# Fitting an antibody to the helical face of a UPF0033 protein

The surface this antibody covers is mostly helical, with hydrophobic side chains lying beside a run of charged ones. It belongs to a UPF0033 domain-containing protein from Pseudomonadota.

Target: MKIEINAEGLKCPEPIMLLHKAVRESQDGDLIELTATDKSTERDVEKFCNFLGHKLLEKKKSSKVLYFLVQKKVKNII

Starting antibody Fv: VH: EVQLVQSGAEVKKPGASVKVSCKASGYTSAFFLYHWVRQAPGQGLEWIGGIITVFGEPKYRRKFQGRVTMTADTSTSTVYMELSSLRSEDTAVYYCTREDDEDIVAGIAYWGQGTLVTVSS VL: DVQVTQSPSSLSASVGDRVTITCRSSQSVNVLRGLSLLSWYLHKPGKAPQLLIYGASTRASGVPDRFSGSGSGTDFTLTISSLQPEDFATYYCLQDDGGLLTFGQGTKVEIK

Predicted starting complex, target first:
């Protein structure tokens, strides 16, 4: 499943709070797209994924917009 | 400048719990990663766990899972570590730490003064 | 679980010596933004640890040029090019594996 978050115009920490909420409400392996304009969002998304174990699959920067594709970790099924 | 000020030394009996506080001052953000690290006498540094304050979702070293609880109060810029079922080997200096303002690749940039916890009969 | 082993566990050296400490991880160290998530610390009794090197090779602010770091993958090195009296301390490497931090066991550097 793929969830889309538009956080353009929002300032730290709002974009990362939306990402956290979407991940909590999603299923393992779901994809979350995040768009943002606050430059601190890149640092925050990388930290979020590293610390919580989610995968940052894509990171794109266009002129003023940051794009992230995050996959929620899949817990060990065994 | 960033300062991490920890609560004072504690003396506890085996089986008790201890809760150490760590108040941040200077530049702060709701989205900082804090770690707790300890050093027992004659031993090396040992990571206990970490927490991103705004999420309230800690991650612990496996050996502490079930005995440690890390929490944060973003309104006071304070993080806490509570260790229960204390044993004599938990006697150590406990450090509150915080990552650098910019990036996780910068390592642990800020250390509190340390809190001595002594567990004795 | 990741194991991180430093070598040697201790050493004695004279002022002016070149000192090399190695850090070996049981698995390849994660890379973020082209930088290995491995750092080095100096620790003296009664004081909080001090960050020396992060990203395997980047000196932290205020750290003298005699300290350098190198390495990638599983093998990393801290070098002190000319040991000074204030460098008598225990040194630790630290690996970040998905938010789980693992210290090496430490290397005690004693001045002869």
């Amino acid at each position: 499943m793929k969830i889309e978050i538009n956080a353009e115009g929002l300032k730290c920490p709002e974009p990362i709070m939306l990402l956290h909420k979407a991940v909590r409400e999603s299923q393992d392996g779901d994809l979350i797209e995040l768009t943002a304009t606050d430059k601190s969002t890149e640092r925050d998304v990388e930290k979020f994924c590293n610390f919580l174990g989610h995968k940052l699959l894509e990171k794109k920067k266009s002129s003023k917009v940051l794009y992230f594709l995050v996959q929620k970790k899949v817990k060990n099924i065994i | 400048e960033v300062q991490l000020v920890q609560s004072g030394a504690e003396v506890k009996k085996p089986g008790a719990s201890v809760k150490v506080s760590c108040k941040a001052s200077g530049y702060t953000s709701a989205f900082f990663l804090y770690h707790w690290v300890r050093q027992a006498p004659g031993q090396g540094l040992e990571w206990i766990g970490g927490i991103i304050t705004v999420f309230g979702e800690p991650k612990y070293r496996r050996k502490f899972q079930g005995r440690v609880t890390m929490t944060a109060d973003t309104s006071t810029s304070t993080v806490y570590m509570e260790l229960s079922s204390l044993r004599s080997e938990d006697t150590a200096v406990y450090y509150c730490t915080r990552e650098d303002d910019e990036d996780i690749v910068a390592g642990i940039a800020y250390w509190g003064q340390g809190t001595l916890v002594t567990v004795s009969s | 679980d990741v194991q991180v082993t430093q070598s040697p566990s201790s050493l004695s050296a004279s002022v002016g010596d070149r000192v090399t400490i190695t850090c070996r991880s049981s698995q390849s160290v994660n890379v973020l933004r082209g930088l290995s998530l491995l750092s080095w610390y100096l620790h003296k009794p009664g004081k909080a640890p001090q960050l020396l090197i992060y990203g395997a090779s980047t000196r932290a602010s205020g750290v003298p040029d005699r300290f350098s770091g190198s390495g990638s993958g599983t093998d990393f090195t801290l070098t002190i090019s000319s040991l000074q009296p204030e460098d008598f301390a225990t040194y630790y490497c630290l690996q970040d594996d998905g938010g789980l931090l693992t210290f090496g066991q430490g290397t005690k550097v004693e001045i002869k």

All structures and binding changes here are computed, not measured. Numbering is sequential along each chain. Binder residues carry a VH or VL label, and unlabelled residues are the target's. Each mutant is built on, and compared with, the best design so far.

## VH E57D

VH Glu57, in CDR-H2, grazes His20, Arg24, Phe51 and Leu52. Which way does affinity move with E57D?

Prediction: Nowhere much, so the starting design stays. The shorter acid still brushes His20 and Phe51, suggesting there is little contact to lose.

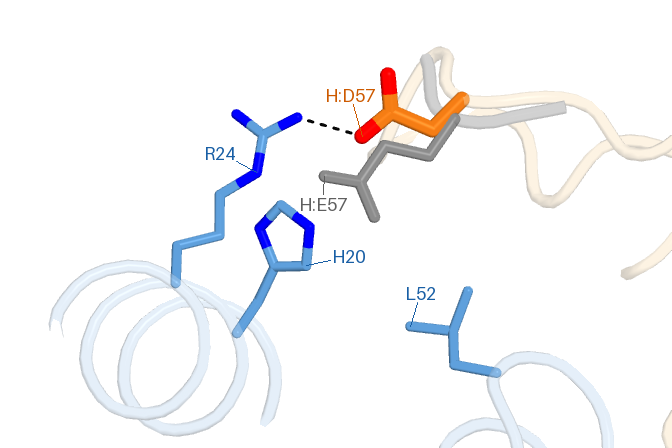
VH E57D near His20, Arg24 and Leu52, with the old side chain gray, the new one orange and target residues blue. Each close-up shows one of several predicted models, with close polar atoms joined by dashes; the text counts only contacts that most of the models share.

## VL G98N

VL Gly98, in CDR-L3, lightly touches Asn50 and Phe51. Does G98N leave binding unchanged?

Prediction: No, binding rises sharply, and G98N is carried forward. Asparagine touches the same residues just as lightly, so its own contacts don't explain the gain. The interface may settle differently: VH Ala30 and VH Val54 now meet Pro13, and VH Asp100 gains a backbone hydrogen bond to Lys47 as VH Phe31 loses one.

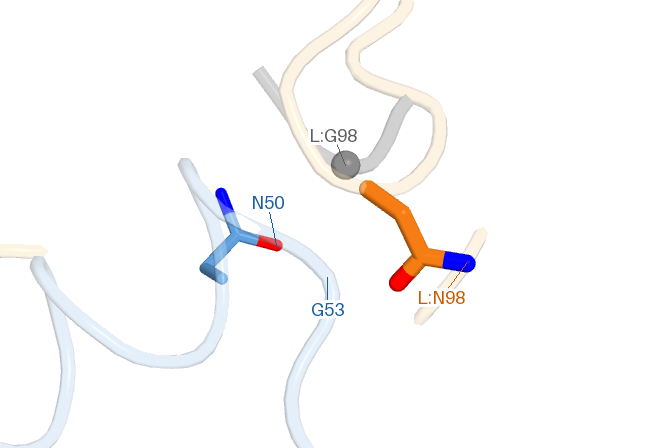
VL G98N beside Asn50 and Gly53.

## VH I104P

VH Ile104, in CDR-H3, rests against Arg43, Glu46 and Lys47. Would I104P make a stronger or weaker candidate?

Prediction: Much weaker, it seems, so isoleucine stays. Proline only skims those residues, and the bond from VH Asp100 to Lys47 disappears. The loop probably loses its seat in this setting.

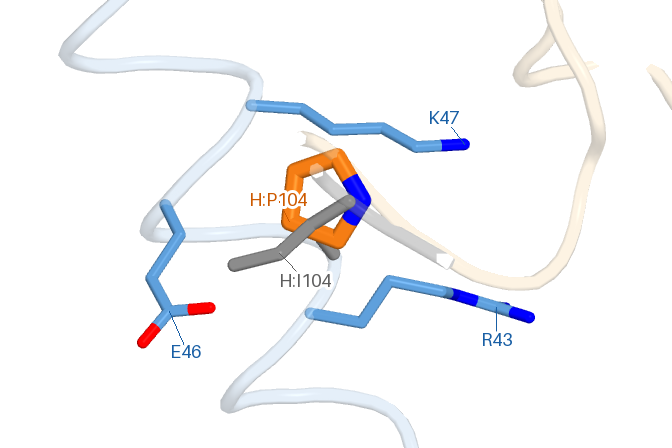
VH I104P with Arg43, Glu46 and Lys47.

## VH F55R, D101N and D103R

VH Phe55, in CDR-H2, nestles among Ile16, Met17, His20 and Phe48. In CDR-H3, VH Asp101 makes a backbone hydrogen bond to Arg43, and VH Asp103 grazes Lys47. How does this mutant fare?

Prediction: Far worse, with no reliable pose to inspect. Putting charge in a hydrophobic patch and removing acids near basic residues could both contribute.

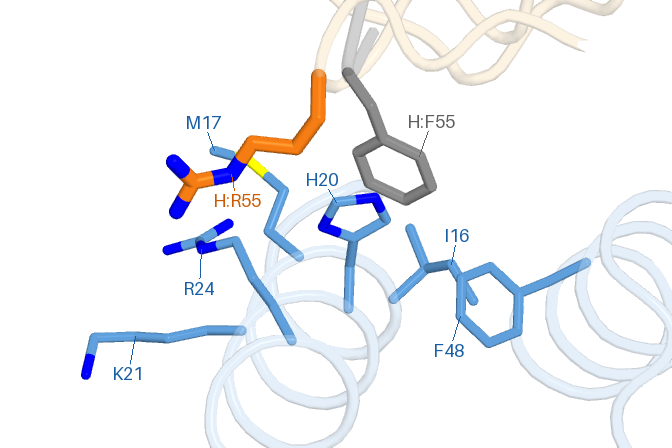
VH F55R among Ile16, Met17, His20, Arg24 and Phe48.

## VH G50I, D100E and D101K

VH Gly50, in CDR-H2, just reaches Phe51, while VH Asp100 and VH Asp101 make backbone hydrogen bonds to Lys47 and Arg43, respectively. Do these substitutions make the binder stickier?

Prediction: No, far less sticky, and its placement becomes uncertain. Crowding near Phe51 or repulsion from Arg43 is plausible, but neither is tested alone.

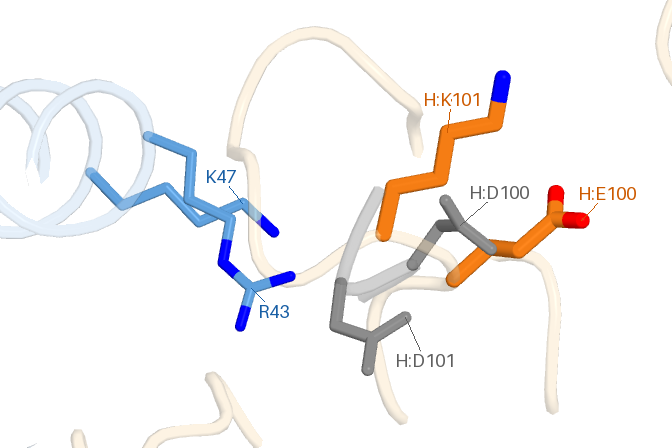
VH D101K and D100E near Arg43 and Lys47, overlaid on the earlier design's pose.

## VH L33I

VH Leu33, in CDR-H1, leans on Phe51. Which way does affinity move with L33I?

Prediction: Upward, and L33I is kept. Isoleucine retains Phe51 and adds Lys47. Branching closer to the backbone may fit it better against the ring and the lysine's hydrocarbon stem.

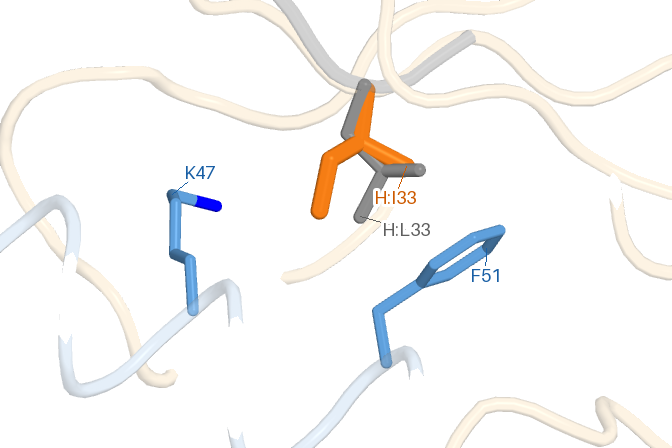
VH L33I with Lys47 and Phe51.

## VH I104P, after L33I

VH Ile104 still lies against Arg43, Glu46 and Lys47. Does I104P leave binding unchanged in this background?

Prediction: No, binding goes up, and proline joins the best design so far. It now packs against Glu46 and Lys47, while VL Leu32 also meets Glu46. Only VH L33I separates this mutant from the earlier proline mutant, so that change may help seat the rigid ring.

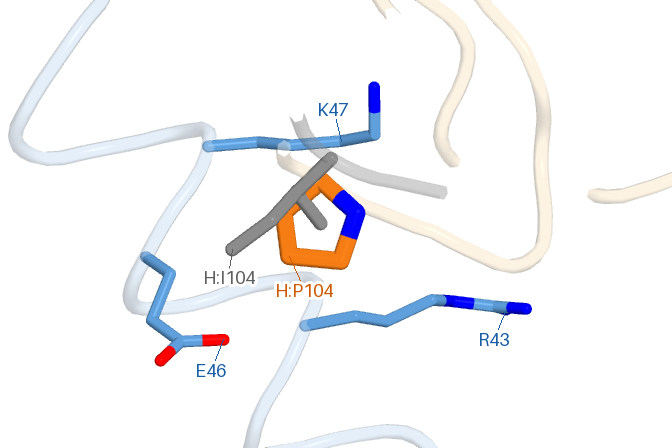
VH I104P beside Arg43, Glu46 and Lys47.

## VH V54I

VH Val54, in CDR-H2, contacts Pro13 and Met17. Would V54I make a stronger or weaker candidate?

Prediction: Neither, so valine stays. Isoleucine touches the same pair, and its extra carbon apparently adds little.

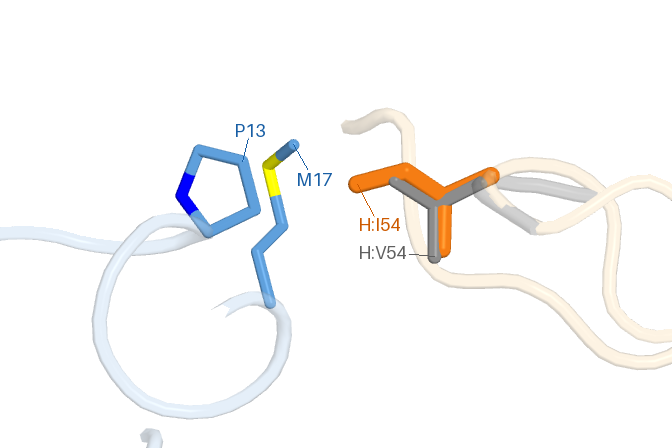
VH V54I with Pro13 and Met17.

## VH F55L with VL R33F and N98G

VH Phe55 occupies the patch around Ile16, and VL Asn98 now rests on Gly53. VL Arg33, in CDR-L1, forms salt bridges with Glu42 and Glu46. How does this mutant compare with the best design so far?

Prediction: It fares worse. Leucine loses Ile16, the new phenylalanine touches Glu46 but cannot form salt bridges, and glycine only grazes Gly53. Any of these losses might matter.

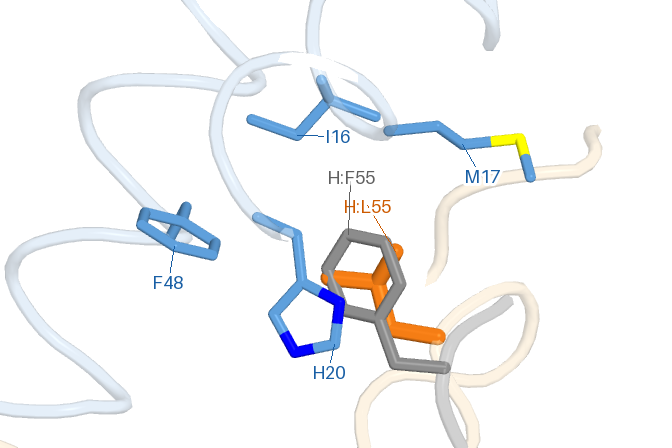
VH F55L among Ile16, Met17, His20 and Phe48.

## VH E102D

VH Glu102, in CDR-H3, has marginal contact with Arg43. Does E102D make the binder stickier?

Prediction: No, about equally sticky, so glutamate stays. Aspartate gains a salt bridge to Arg43, but shedding water from both charges may offset the attraction.

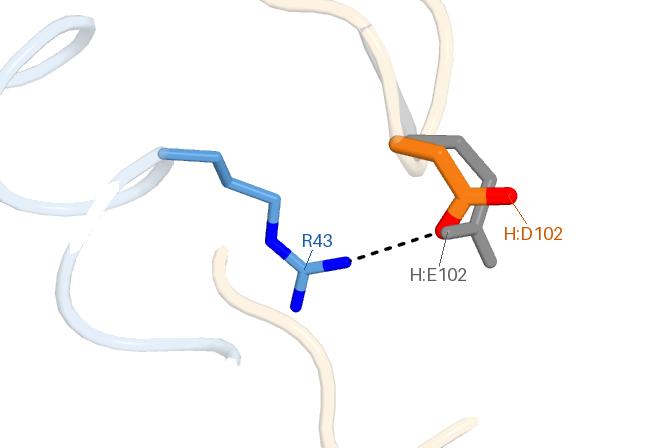
VH E102D beside Arg43.

## VH F32N, V54I and E57L

VH Phe32, in CDR-H1, has no lasting target contact, and VH Val54 touches Pro13 and Met17. VH Glu57 now hydrogen-bonds to His20 and lies against Leu52. Which way does affinity move?

Prediction: Upward, and all three are carried forward. VH Asn32 stays off the target, VH Ile54 merely brushes Pro13, and VH Leu57 keeps Leu52. Leucine may suit that hydrophobic neighbour, but the contacts don't explain the gain or single out a substitution.

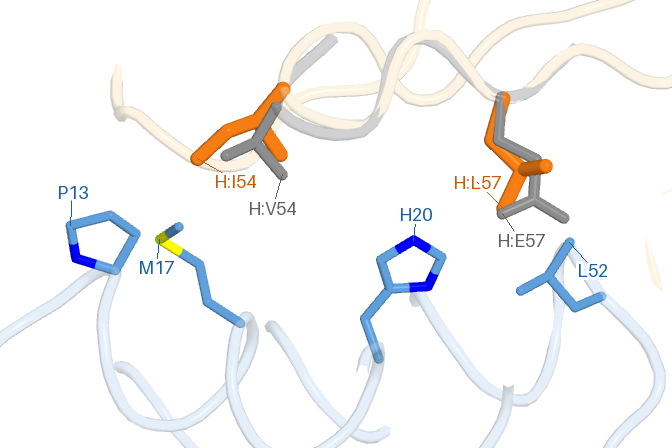
VH E57L and V54I with Pro13, Met17, His20 and Leu52.

## VH F55R

VH Phe55 still contacts Ile16, Met17, His20 and Phe48. Does F55R alone leave binding unchanged?

Prediction: No, binding goes down. Arginine holds on to His20 only and brings its positive charge near Arg24. Lost hydrophobic packing and repulsion are the likely costs.

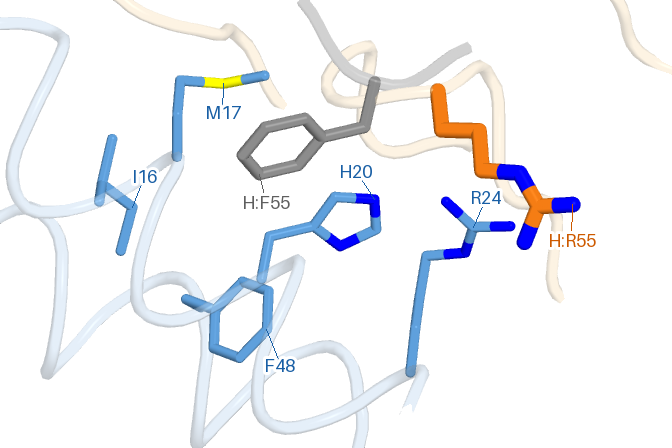
VH F55R with Ile16, Met17, His20, Arg24 and Phe48.

## VH A30Y with VL L32K and G99Y

VH Ala30 in CDR-H1 touches Pro13, and VL Leu32 in CDR-L1 touches Glu46. VL Gly99 in CDR-L3 shares a backbone-to-backbone hydrogen bond with Asn50. Would this mutant be stronger or weaker?

Prediction: Much weaker, it seems, with no dependable pose. Tyrosines may be too bulky where small residues approach the target closely, though the lysine could also be responsible.

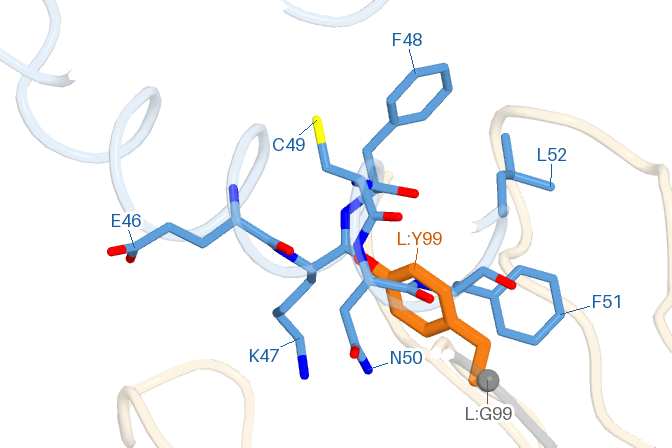
VL G99Y near target residues Glu46 through Leu52, overlaid on the earlier design's pose.

## VH L57Q

VH Leu57 sits against Leu52. How does L57Q fare?

Prediction: About equally, so leucine stays. Glutamine keeps Leu52 and adds a hydrogen bond to His20. The position seems to accept polar and nonpolar side chains alike.

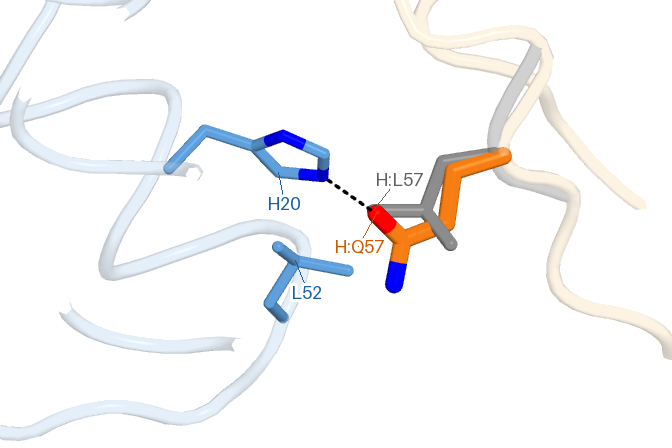
VH L57Q with His20 and Leu52.

## VH G50L and K59E with VL N98T

VH Gly50 grazes Phe51. VH Lys59, also in CDR-H2, packs against Phe51 and hydrogen-bonds to its backbone, despite nearby Lys73. VL Asn98 touches Gly53. Is this mutant stickier?

Prediction: No, far less sticky. VH Leu50 and VL Thr98 keep similar contacts, but VH Glu59 lets go of the target. VH Ile52 also loses Phe51, and VH Glu99 loses its salt bridge to Lys47. Disruption around these two target residues probably explains the drop, though no single substitution can be blamed.

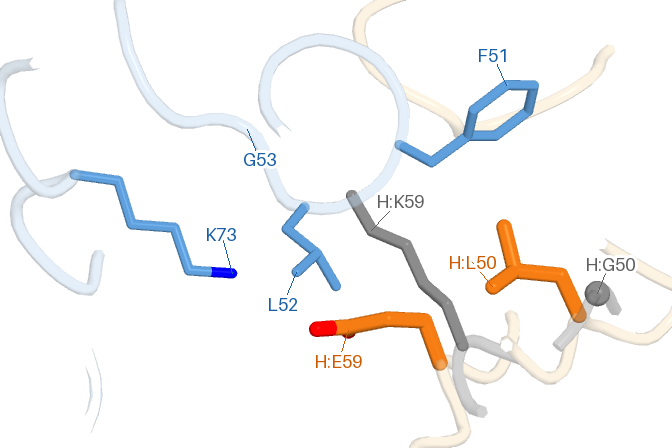
VH K59E and G50L near Phe51, Leu52, Gly53 and Lys73.

## VL D96G

VL Asp96, in CDR-L3, hydrogen-bonds to Asn50. Which way does affinity move with D96G?

Prediction: It stays about level, and aspartate remains. VL Gly96 and VL Asn98 both make backbone hydrogen bonds to Asn50, perhaps compensating for the missing side chain.

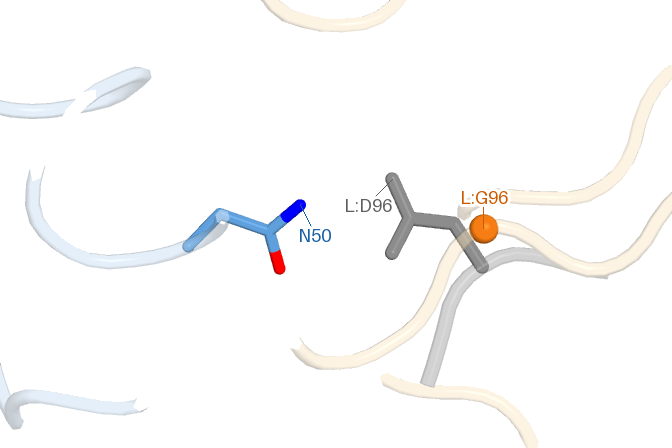
VL D96G beside Asn50.

## VH P104E

VH Pro104 lies against Glu46 and Lys47. Does P104E leave binding unchanged?

Prediction: No, binding goes down. Glutamate finds no steady contact, even with Lys47. The site appears to prefer nonpolar packing along the stems of these charged residues.

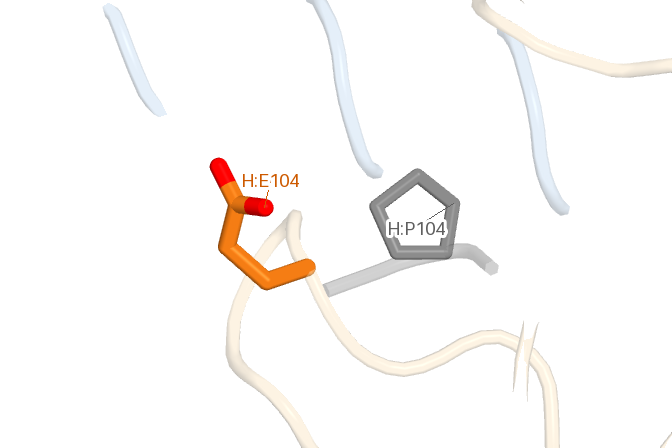
VH P104E, with the earlier binder overlaid on the new pose.

## What this target wants from a binder

The best design overall carries VH F32N, L33I, V54I, E57L and I104P, plus VL G98N. It is predicted to bind far better than the start, with a confidently modelled interface.

Final design: VH: EVQLVQSGAEVKKPGASVKVSCKASGYTSAFNIYHWVRQAPGQGLEWIGGIITIFGLPKYRRKFQGRVTMTADTSTSTVYMELSSLRSEDTAVYYCTREDDEDPVAGIAYWGQGTLVTVSS VL: DVQVTQSPSSLSASVGDRVTITCRSSQSVNVLRGLSLLSWYLHKPGKAPQLLIYGASTRASGVPDRFSGSGSGTDFTLTISSLQPEDFATYYCLQDDNGLLTFGQGTKVEIK

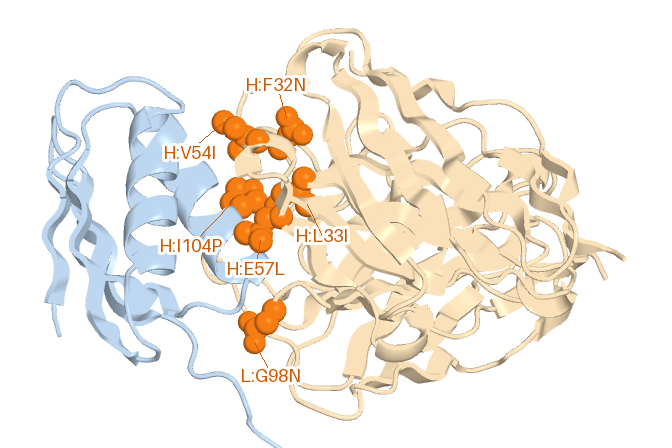
The whole final complex, with the target pale blue, the binder pale orange and side chains that differ from the start as orange spheres.

The predictions favor hydrophobic cover of two patches. Around Ile16, Met17, His20 and Phe48, they prefer the aromatic ring of VH Phe55, with VH Phe31 sharing the surface. At Lys47 and Phe51, they prefer branched VH Ile33, while VH Ile52 and VH Lys59 also hold Phe51. VH position 104 does best with a nonpolar residue, and proline is favored only once VH Ile33 is present.

Polar contacts complete the favored interface: acidic VH Glu99 pairs with Lys47, basic VL Arg33 pairs with Glu42 and Glu46, and backbone hydrogen bonds reach Arg43, Lys47 and Asn50. Asparagine is strongly preferred to glycine at VL position 98. VH positions 54, 57 and 102 and VL position 96 tolerate the single substitutions tried.

The predictions argue against arginine at VH position 55 and glutamate at VH position 104. More tentatively, since the evidence comes from combined substitutions, they discourage added positive charge in CDR-H3, charge reversal at VH Lys59, and bulky replacements for VH Ala30, VH Gly50 or VL Gly99.